Target, a laccase domain-containing protein from Verrucomicrobiota: MTEALSFLDRVMGIAGTDAHFIPRLPGIPLSRDKWETLERLEPAHRSAIEFMGYGWNDLWRAEQVHGADLAIVPSATAGDRFVQGVDGLLTSGAEGILLGVYVADCAAVYLCDRRTGALGLVHSGKQGTEREIVSQAVARMSAEFGTRSRDLEAAISPCIRPPCYEVDIEVTIVEQLLGAGVPRKQIKVSGICTGQRVQHYYSYRVEKGKTGRMLALLGRKKEAPKIR

Starting nanobody, numbered sequentially along its chain: QVQLVESGGGMVQPGGSLRLSCAASGFTFSSYSLSWVRRAPGKGPEWVSYISSDGSMTIYADSVKGRFTISRDNAKNTLYLQMNSLKPEDTALYYCARISIRGGDIIIYWGQGTQVTVSS

A model of the two together, with the target as the first chain:
């Protein structure tokens, strides 16, 4: 339990819920090509996921096109579990589902319904915040899973903040959560600027596009095997 | 000390217009995003509109889209809300708000509010 993960403490306190945020991984060569960079990070990301008790095939990821579209997973149309055209993933809370989004400066927003176990994990950068992807995720969880805003625990990852960026996406996402009816006490923010902490977090703006991606993870624990 | 002082409220008939102002002091105005929040009688706070520190991004609640316009003048340290086509449902105490995040804590600074009453 490190101070860098304290923004996840309420989410991790929900029974049956796993959450993690994988920061910069030093010593890994990176490129401007997103997919090549993700391939180079994958061995370390796989190891972390296995340490959490999941297999790689439990992981569902968003393509992240800087839009506001969301997918409910598991999805029959996403054979490789890399869901096209979306910036966020929602699930009813079935055991063994692990959601992942990649960020460098954009926020990862964790949404956990403590009553039903439903989960949302959302990538929100400047465009996604302008399009209110977080507000849409809360509304979609209500429509699809019966989620009530008063039962949501929300966490906002390290992201870029002023003065490293001209728009305060962190504050704006908090406003969207409050406006959706999530209680203030149930919203946790990191308060960490990726652009000011590049030794620990990847920053696309500060590193001028030659950088890695942090991996935000949110899942439901698998039930432990019964001992006979 | 952060100070936010709202003005420009009053009584108007349905369909009327008002322009609210918020005079800010005690902080570097151009470094912060700002919001208008309203509290109708018997209701909790409703975030009405948001504007980024440089004014490049604005967001509106669905209930006011197309009718209200948020703006700011960073040279005058002033936030504005132009309210057109006012409805009785817009009757509320309107606050200028600044959200700050410090060490993971969410801190909301408010003014005292300015009353808007829309009635025949």
């Amino acid at each position: 339990m490190t101070e860098a993960l304290s923004f996840l403490d309420r989410v991790m306190g929900i029974a049956g819920t796993d959450a993690h945020f994988i920061p910069r991984l030093p010593g890994i060569p990176l490129s401007r090509d997103k997919w090549e960079t993700l391939e180079r990070l994958e061995p370390a990301h796989r190891s972390a996921i296995e340490f959490m008790g999941y297999g790689w095939n439990d992981l569902w990821r968003a393509e992240q096109v800087h839009g506001a579209d969301l997918a409910i997973v598991p999805s029959a149309t996403a054979g490789d579990r890399f869901v096209q055209g979306v910036d966020g993933l929602l699930t009813s809370g079935a055991e063994g589902i692990l959601l992942g989004v990649y960020v460098a400066d954009c926020a990862a927003v964790y949404l956990c319904d403590r009553r039903t176990g439903a989960l949302g994990l959302v990538h929100s950068g400047k465009q996604g915040t302008e399009r209110e992807i977080v507000s849409q995720a809360v509304a979609r969880m209500s429509a699809e899973f019966g989620t009530r805003s008063r039962d949501l625990e929300a966490a906002i990852s390290p992201c870029i903040r002023p003065p490293c960026y001209e728009v305060d996406i962190e504050v704006t996402i908090v406003e969207q959560l409050l406006g959706a009816g999530v209680p203030r006490k149930q919203i946790k923010v990191s308060g960490i600027c990726t652009g000011q902490r590049v030794q620990h977090y990847y920053s696309y703006r500060v590193e001028k596009g030659k950088t890695g991606r942090m991996l935000a993870l949110l899942g439901r624990k698998k039930e432990a095997p019964k001992i006979r | 000390q952060v100070q936010l002082v709202e003005s420009g409220g009053g009584m108007v008939q349905p369909g009327g217009s008002l322009r609210l102002s918020c005079a800010a002091s005690g902080f570097t105005f151009s470094s912060y995003s700002l919001s208008w929040v309203r509290r109708a009688p018997g209701k909790g706070p409703e975030w009405v509109s948001y504007i980024s520190s440089d004014g490049s991004m604005t967001i509106y609640a669905d209930s006011v889209k197309g009718r209200f316009t948020i703006s700011r003048d960073n040279a005058k340290n002033t936030l504005y809300l132009q309210m057109n086509s006012l409805k009785p449902e817009d009757t509320a105490l309107y606050y200028c708000a600044r959200i700050s995040i410090r060490g993971g804590d969410i801190i909301i600074y408010w003014g005292q509010g300015t009353q808007v009453t829309v009635s025949s």

All structures and changes in binding described here were predicted by computation, and none was confirmed by measurement.

## Design 1: S35, I99 and G104

The swaps S35->T/I99->V/G104->Y were predicted to diminish binding greatly. In the starting nanobody, S35 in CDR1 hydrogen-bonded to the target's E175. In CDR3, I99 lay against target V171 and E175, while G104 grazed target V189, S190 and G191. The variant could not be placed reliably on the target, and no single swap could be blamed. The starting nanobody remained the current lead.

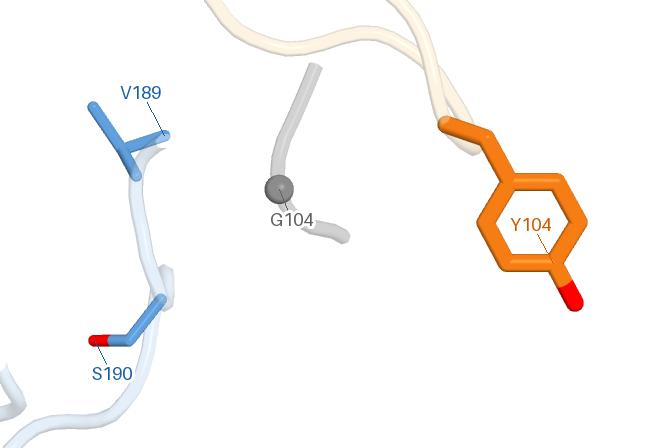
G104->Y overlaid on the earlier pose, with the old residue gray, the new one orange, and target V189 and S190 blue. These views use one predicted model apiece and draw its polar contacts as dashes; the text counts only contacts that most of the models share.

## Design 2: I101

With I101->K in place, the modelled binder engaged the target far worse than the current lead did. In CDR3, I101 had rested against target E170 and V171, as well as V189, with its backbone hydrogen-bonded to target R161. No dependable pose emerged for the variant. Lysine might seem a good partner for E170, but its charge was probably unwelcome beside two valines and an arginine.

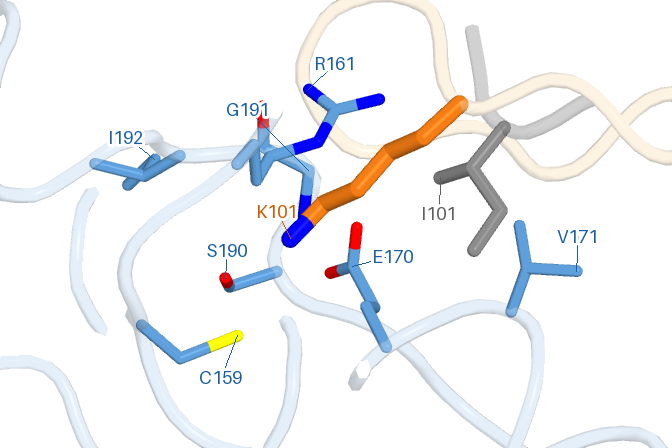
I101->K overlaid on the earlier pose, near target R161, E170 and V171.

## Design 3: Y50, I99 and I108

In the model, Y50->H/I99->Y/I108->Q appeared to leave the nanobody much worse at binding. Y50 in CDR2 had hydrogen-bonded to target T172 and leaned on both T172 and E175, while I108 in CDR3 lay against target R184. A tyrosine at binder position 99 may have crowded the helix bearing V171 and E175, but three swaps and an uncertain pose left the cause open.

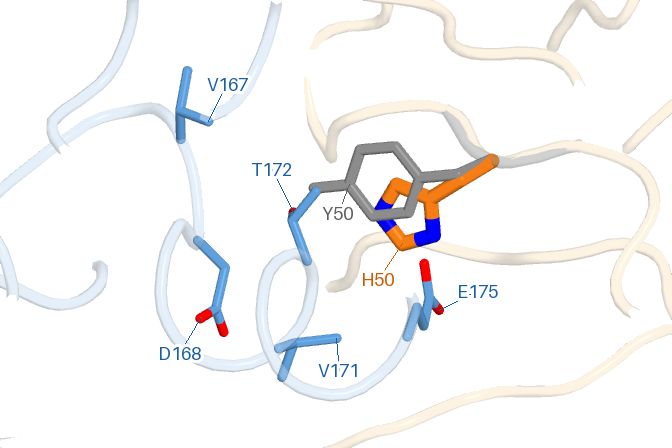
Y50->H overlaid on the earlier pose, beside target V171, T172 and E175.

## Design 4: M57

The single swap M57->Q sharply diminished predicted binding. M57 in CDR2 had nestled against target E130 and V167, and the variant had no clear binding position. Glutamine has about the reach of methionine but ends in a polar amide, which suggested that nonpolar contact mattered here.

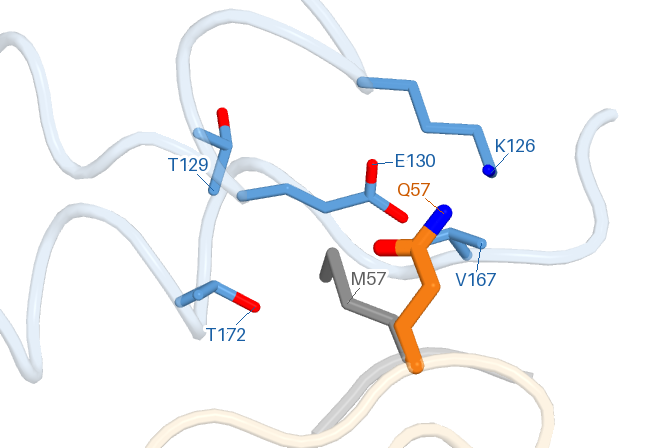
M57->Q overlaid on the earlier pose, near target E130, V167 and T172.

## Design 5: G104

With G104->A, the nanobody was expected to engage the target far less well than the current lead. This CDR3 glycine had only brushed target V189, S190 and G191, so its contacts hardly explained the loss, and the variant's placement was unreliable. Glycine allows tight approaches and unusual backbone angles, and the loop may have needed either.

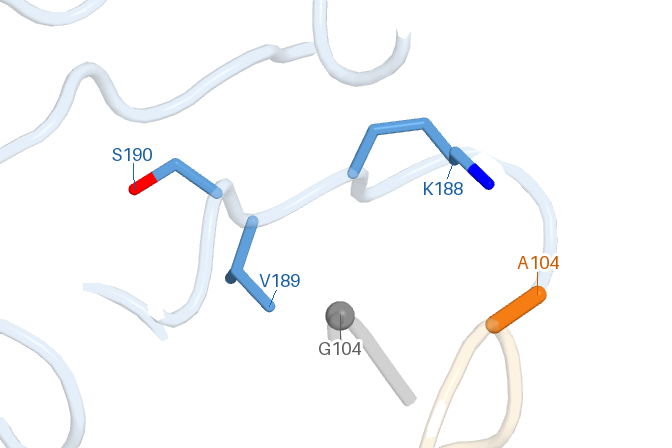
G104->A overlaid on the earlier pose, beside target K188, V189 and S190.

## Design 6: I107

I107->A appeared to make the modelled nanobody a much poorer binder. I107 in CDR3 had made only glancing contact with target R184, too little to account for the result. It may instead have supported the loop's shape, though the variant yielded no trustworthy complex in which to check this.

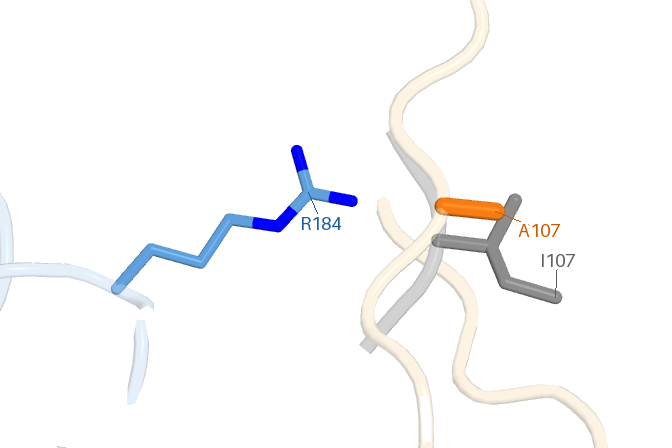
I107->A overlaid on the earlier pose, with target R184.

## Design 7: S33, M57 and I108

Next came S33->F/M57->F/I108->Y, and computed binding fell steeply. S33 in CDR1 had just reached target V171, M57 had met target E130 and V167, and I108 had met target R184. Three new aromatic rings may have been too bulky for these sites, but without a settled pose their effects could not be traced.

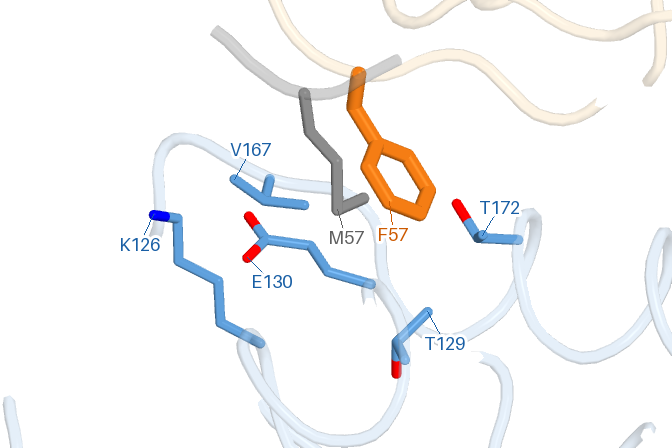
M57->F with target K126, T129, E130, V167 and T172.

## Design 8: S33, I99 and I101

Carrying S33->V/I99->K/I101->N, the nanobody was predicted to engage the target far worse than the current lead. Its two CDR3 isoleucines had together covered target V171 and V189. Charged and polar replacements plausibly spoiled that hydrophobic contact, although the new geometry was unresolved and the swap at position 33 could have contributed.

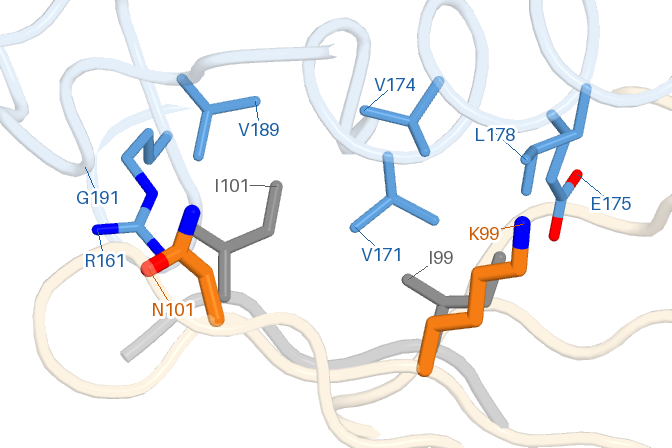
I99->K/I101->N overlaid on the earlier pose, among target R161, V171, V174, E175 and V189.

## Design 9: Y50, G104 and D105

In the model, Y50->V/G104->T/D105->W left the nanobody far less able to bind. Valine could not reproduce Y50's hydrogen bond to target T172, whereas D105 in CDR3 had no consistent target contact to lose. No convincing pose was found. Given design 5, losing the glycine might alone have been enough.

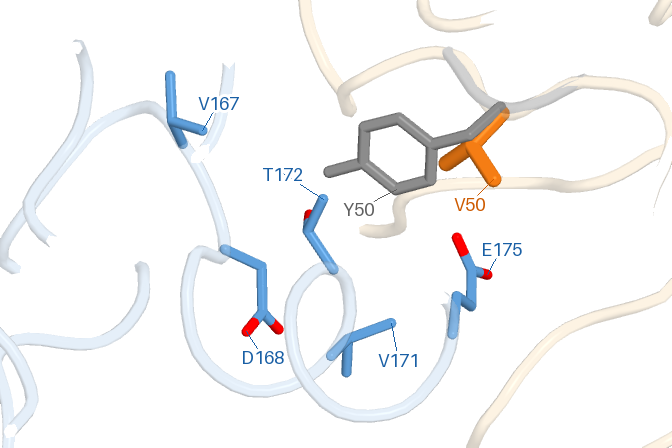
Y50->V overlaid on the earlier pose, beside target V171, T172 and E175.

## Design 10: M57

The swap M57->H diminished predicted binding, though less severely than glutamine had. The complex was again too uncertain to read. Histidine is more rigid and polar than methionine, so both single swaps pointed toward a flexible, nonpolar side chain against target V167 and E130.

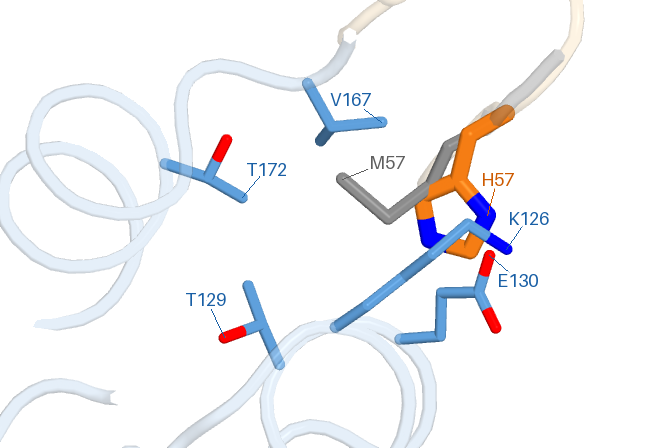
M57->H overlaid on the earlier pose, near target E130, V167 and T172.

## Design 11: I99

With I99->N in place, computed engagement of the target was far worse than for the current lead. This isolated the CDR3 side chain that had sat against target V171 and E175. Although the variant could not be positioned with confidence, a short polar amide was probably a poor substitute for hydrocarbon on this face of the helix.

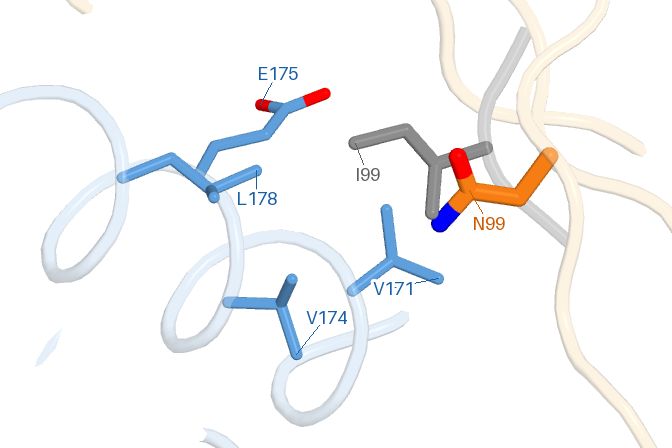
I99->N overlaid on the earlier pose, facing target V171, V174, E175 and L178.

## Design 12: S33, I99 and R102

In the model, S33->T/I99->L/R102->E appeared to leave the nanobody far better at binding. L99 kept the contacts with target V171 and E175 and added V174. T33 lightly touched target D168 and T172, where serine had grazed V171, and position 102 in CDR3 made no lasting target contact before or after.

Leucine branches one carbon farther from the backbone than isoleucine, which may have fitted the helix's hydrophobic face better. However, no swap was tested alone, so the gain belonged to the set. All three were carried forward in the new current lead.

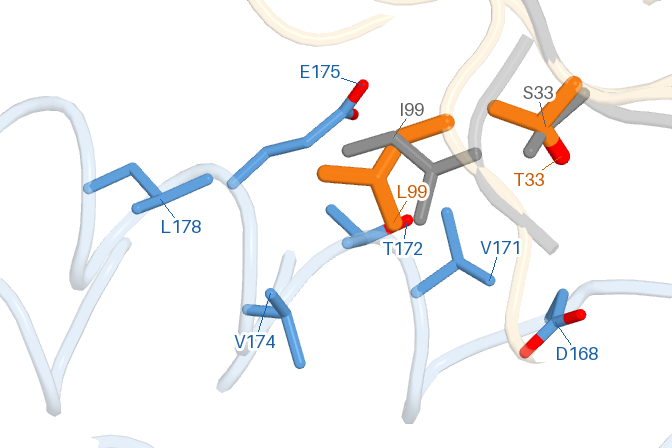
S33->T/I99->L with target D168, V171, T172, V174, E175 and L178.

## Design 13: Y50

Adding Y50->N enhanced predicted binding. In the current lead, Y50 had lain across target T172 and E175 and hydrogen-bonded to the backbone of E175. N50 formed hydrogen bonds to both residues, although binder I101 lost its contact with target V171.

A compact amide can both donate and accept hydrogen bonds, and it apparently suited this polar edge of the helix better than a large ring. Histidine and valine had been tried here only alongside other swaps, so those designs had never shown that tyrosine was needed. This design became the current lead.

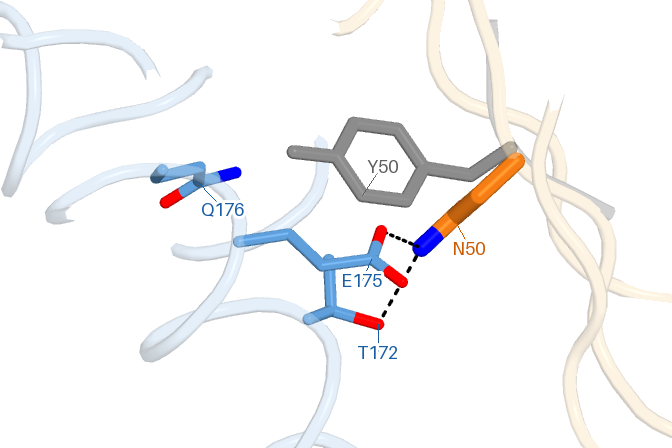
Y50->N beside target T172, E175 and Q176.

## Design 14: S56

With S56->A, the modelled nanobody engaged the target far worse than the current lead. S56 in CDR2 had skimmed target E166 and V167. Alanine made no steady contact, and the binder shifted.

Binder T33 traded its contact with target V171 for a hydrogen bond to D168, and framework W47 lost target L178 while gaining E130. Binder N50 lost its hydrogen bond to target E175, and binder E46 came close to the similarly charged target E132. The serine hydroxyl may have helped hold CDR2 in a shape that seated the rest of the interface.

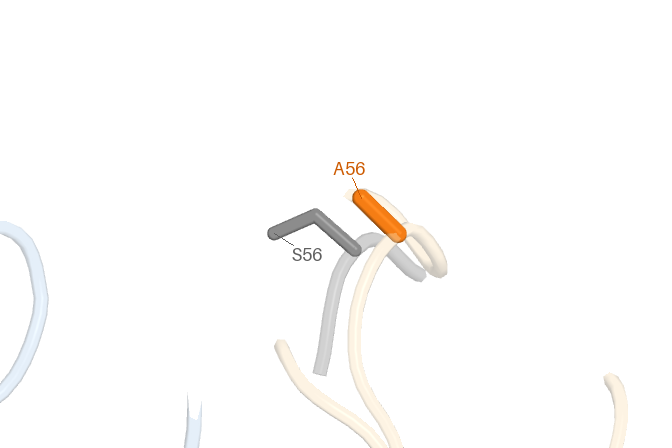
S56->A with the old binder overlaid on the new pose, and no target residue near enough to draw.

## Design 15: I101, G104 and I106

I101->N/G104->I/I106->F appeared to leave the nanobody much weaker in predicted binding. I106 in CDR3 had tucked against target V174 and I187, with a backbone hydrogen bond to target R184, while I101 had covered target E170 and V189. The variant had no reliable pose. Added polarity at 101, lost flexibility at 104 and extra bulk at 106 were all plausible causes.

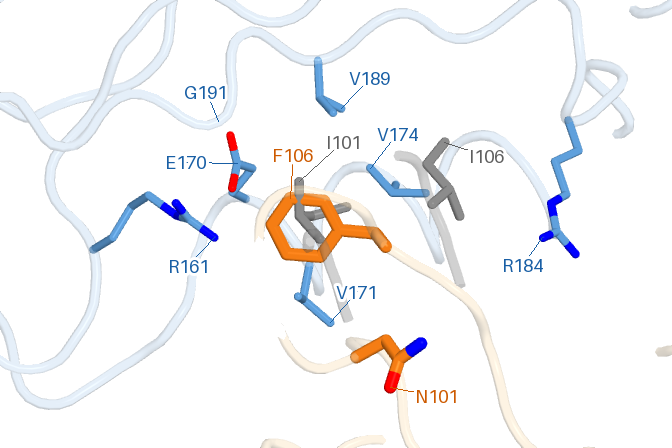
I101->N/I106->F overlaid on the earlier pose, among target R161, E170, V174, R184 and V189.

## Design 16: S53, M57 and I108

The combination S53->G/M57->R/I108->L greatly diminished computed binding. In the current lead, S53 in CDR2 only brushed target E166, M57 lay against target E130, V167 and T172, and I108 met target R184. Arginine might have paired with E130, but no credible pose supported that idea. The loss agreed with the earlier replacements of M57, though the other two swaps could have shared the blame.

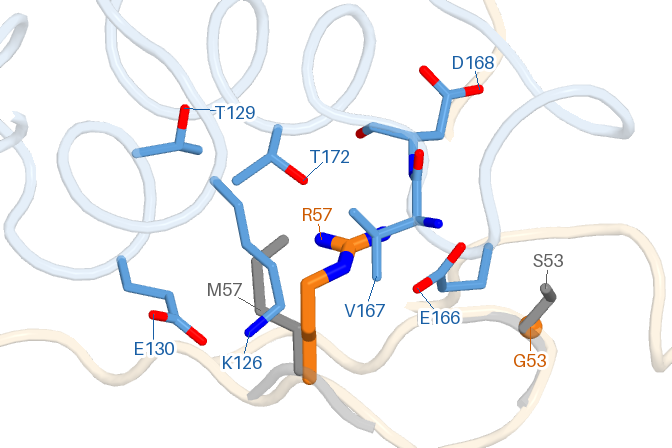
S53->G/M57->R overlaid on the earlier pose, near target E130, E166, V167 and T172.

## Design 17: S52, I59 and S100

With S52->R/I59->Y/S100->Y in place, the nanobody was predicted to engage the target far worse than the current lead. In CDR2, S52 had sat against target V167, whereas R52 lay along target E166 and hydrogen-bonded to its backbone. I59 had contacted target E130 and E132, while Y59 met T129, E130 and T172. In CDR3, Y100 merely grazed target V171, as serine had.

Binder I101 regained contact with V171, and binder T33 lost it. These changes did not clearly explain so large a drop, and they showed that new contacts need not improve a prediction.

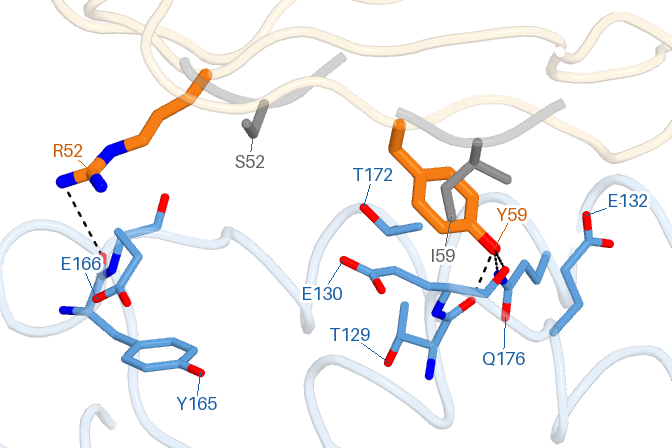
S52->R/I59->Y with target T129, E130, E132, E166 and T172.

## The best design and what the target favored

Design 13 was the best overall. It carried S33->T/Y50->N/I99->L/R102->E and was predicted to bind far better than the starting nanobody, with a confidently modelled interface.

Final sequence: QVQLVESGGGMVQPGGSLRLSCAASGFTFSSYTLSWVRRAPGKGPEWVSNISSDGSMTIYADSVKGRFTISRDNAKNTLYLQMNSLKPEDTALYYCARLSIEGGDIIIYWGQGTQVTVSS

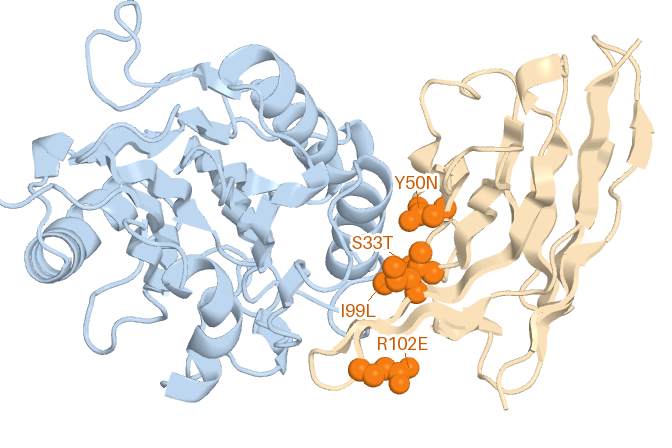
The whole final complex, with the target pale blue, the binder pale orange, and the side chains changed from the start as orange spheres.

The predictions favored aliphatic side chains in CDR3 over the target's hydrophobic patch. Binder L99 covered target V171, V174 and E175, I101 met target E170 and V189, and I106 met target V174 and I187. The backbones of I101 and I106 hydrogen-bonded to target R161 and R184, respectively. Around them, binder I108 rested on R184, T33 on V171, and the aromatic W47 on E175 and L178.

At the helix's polar edge, the models favored small hydrogen-bonding groups, with binder S35 reaching target E175 and N50 reaching both T172 and E175. Farther along CDR2, they favored flexible, nonpolar M57 against target E130, V167 and T172, flanked by the binder's small S52 and aliphatic I59. Binder D62 remained near target E132, a possible repulsion that was never tested.

The predictions argued against polar or charged replacements at binder positions 57, 99 and 101, and every design that introduced an aromatic ring fared worse, though usually with other swaps present. They also favored keeping S56, G104 and I107 in the binder. Each scarcely touched the target, yet changing any one to alanine caused a large loss in predicted binding.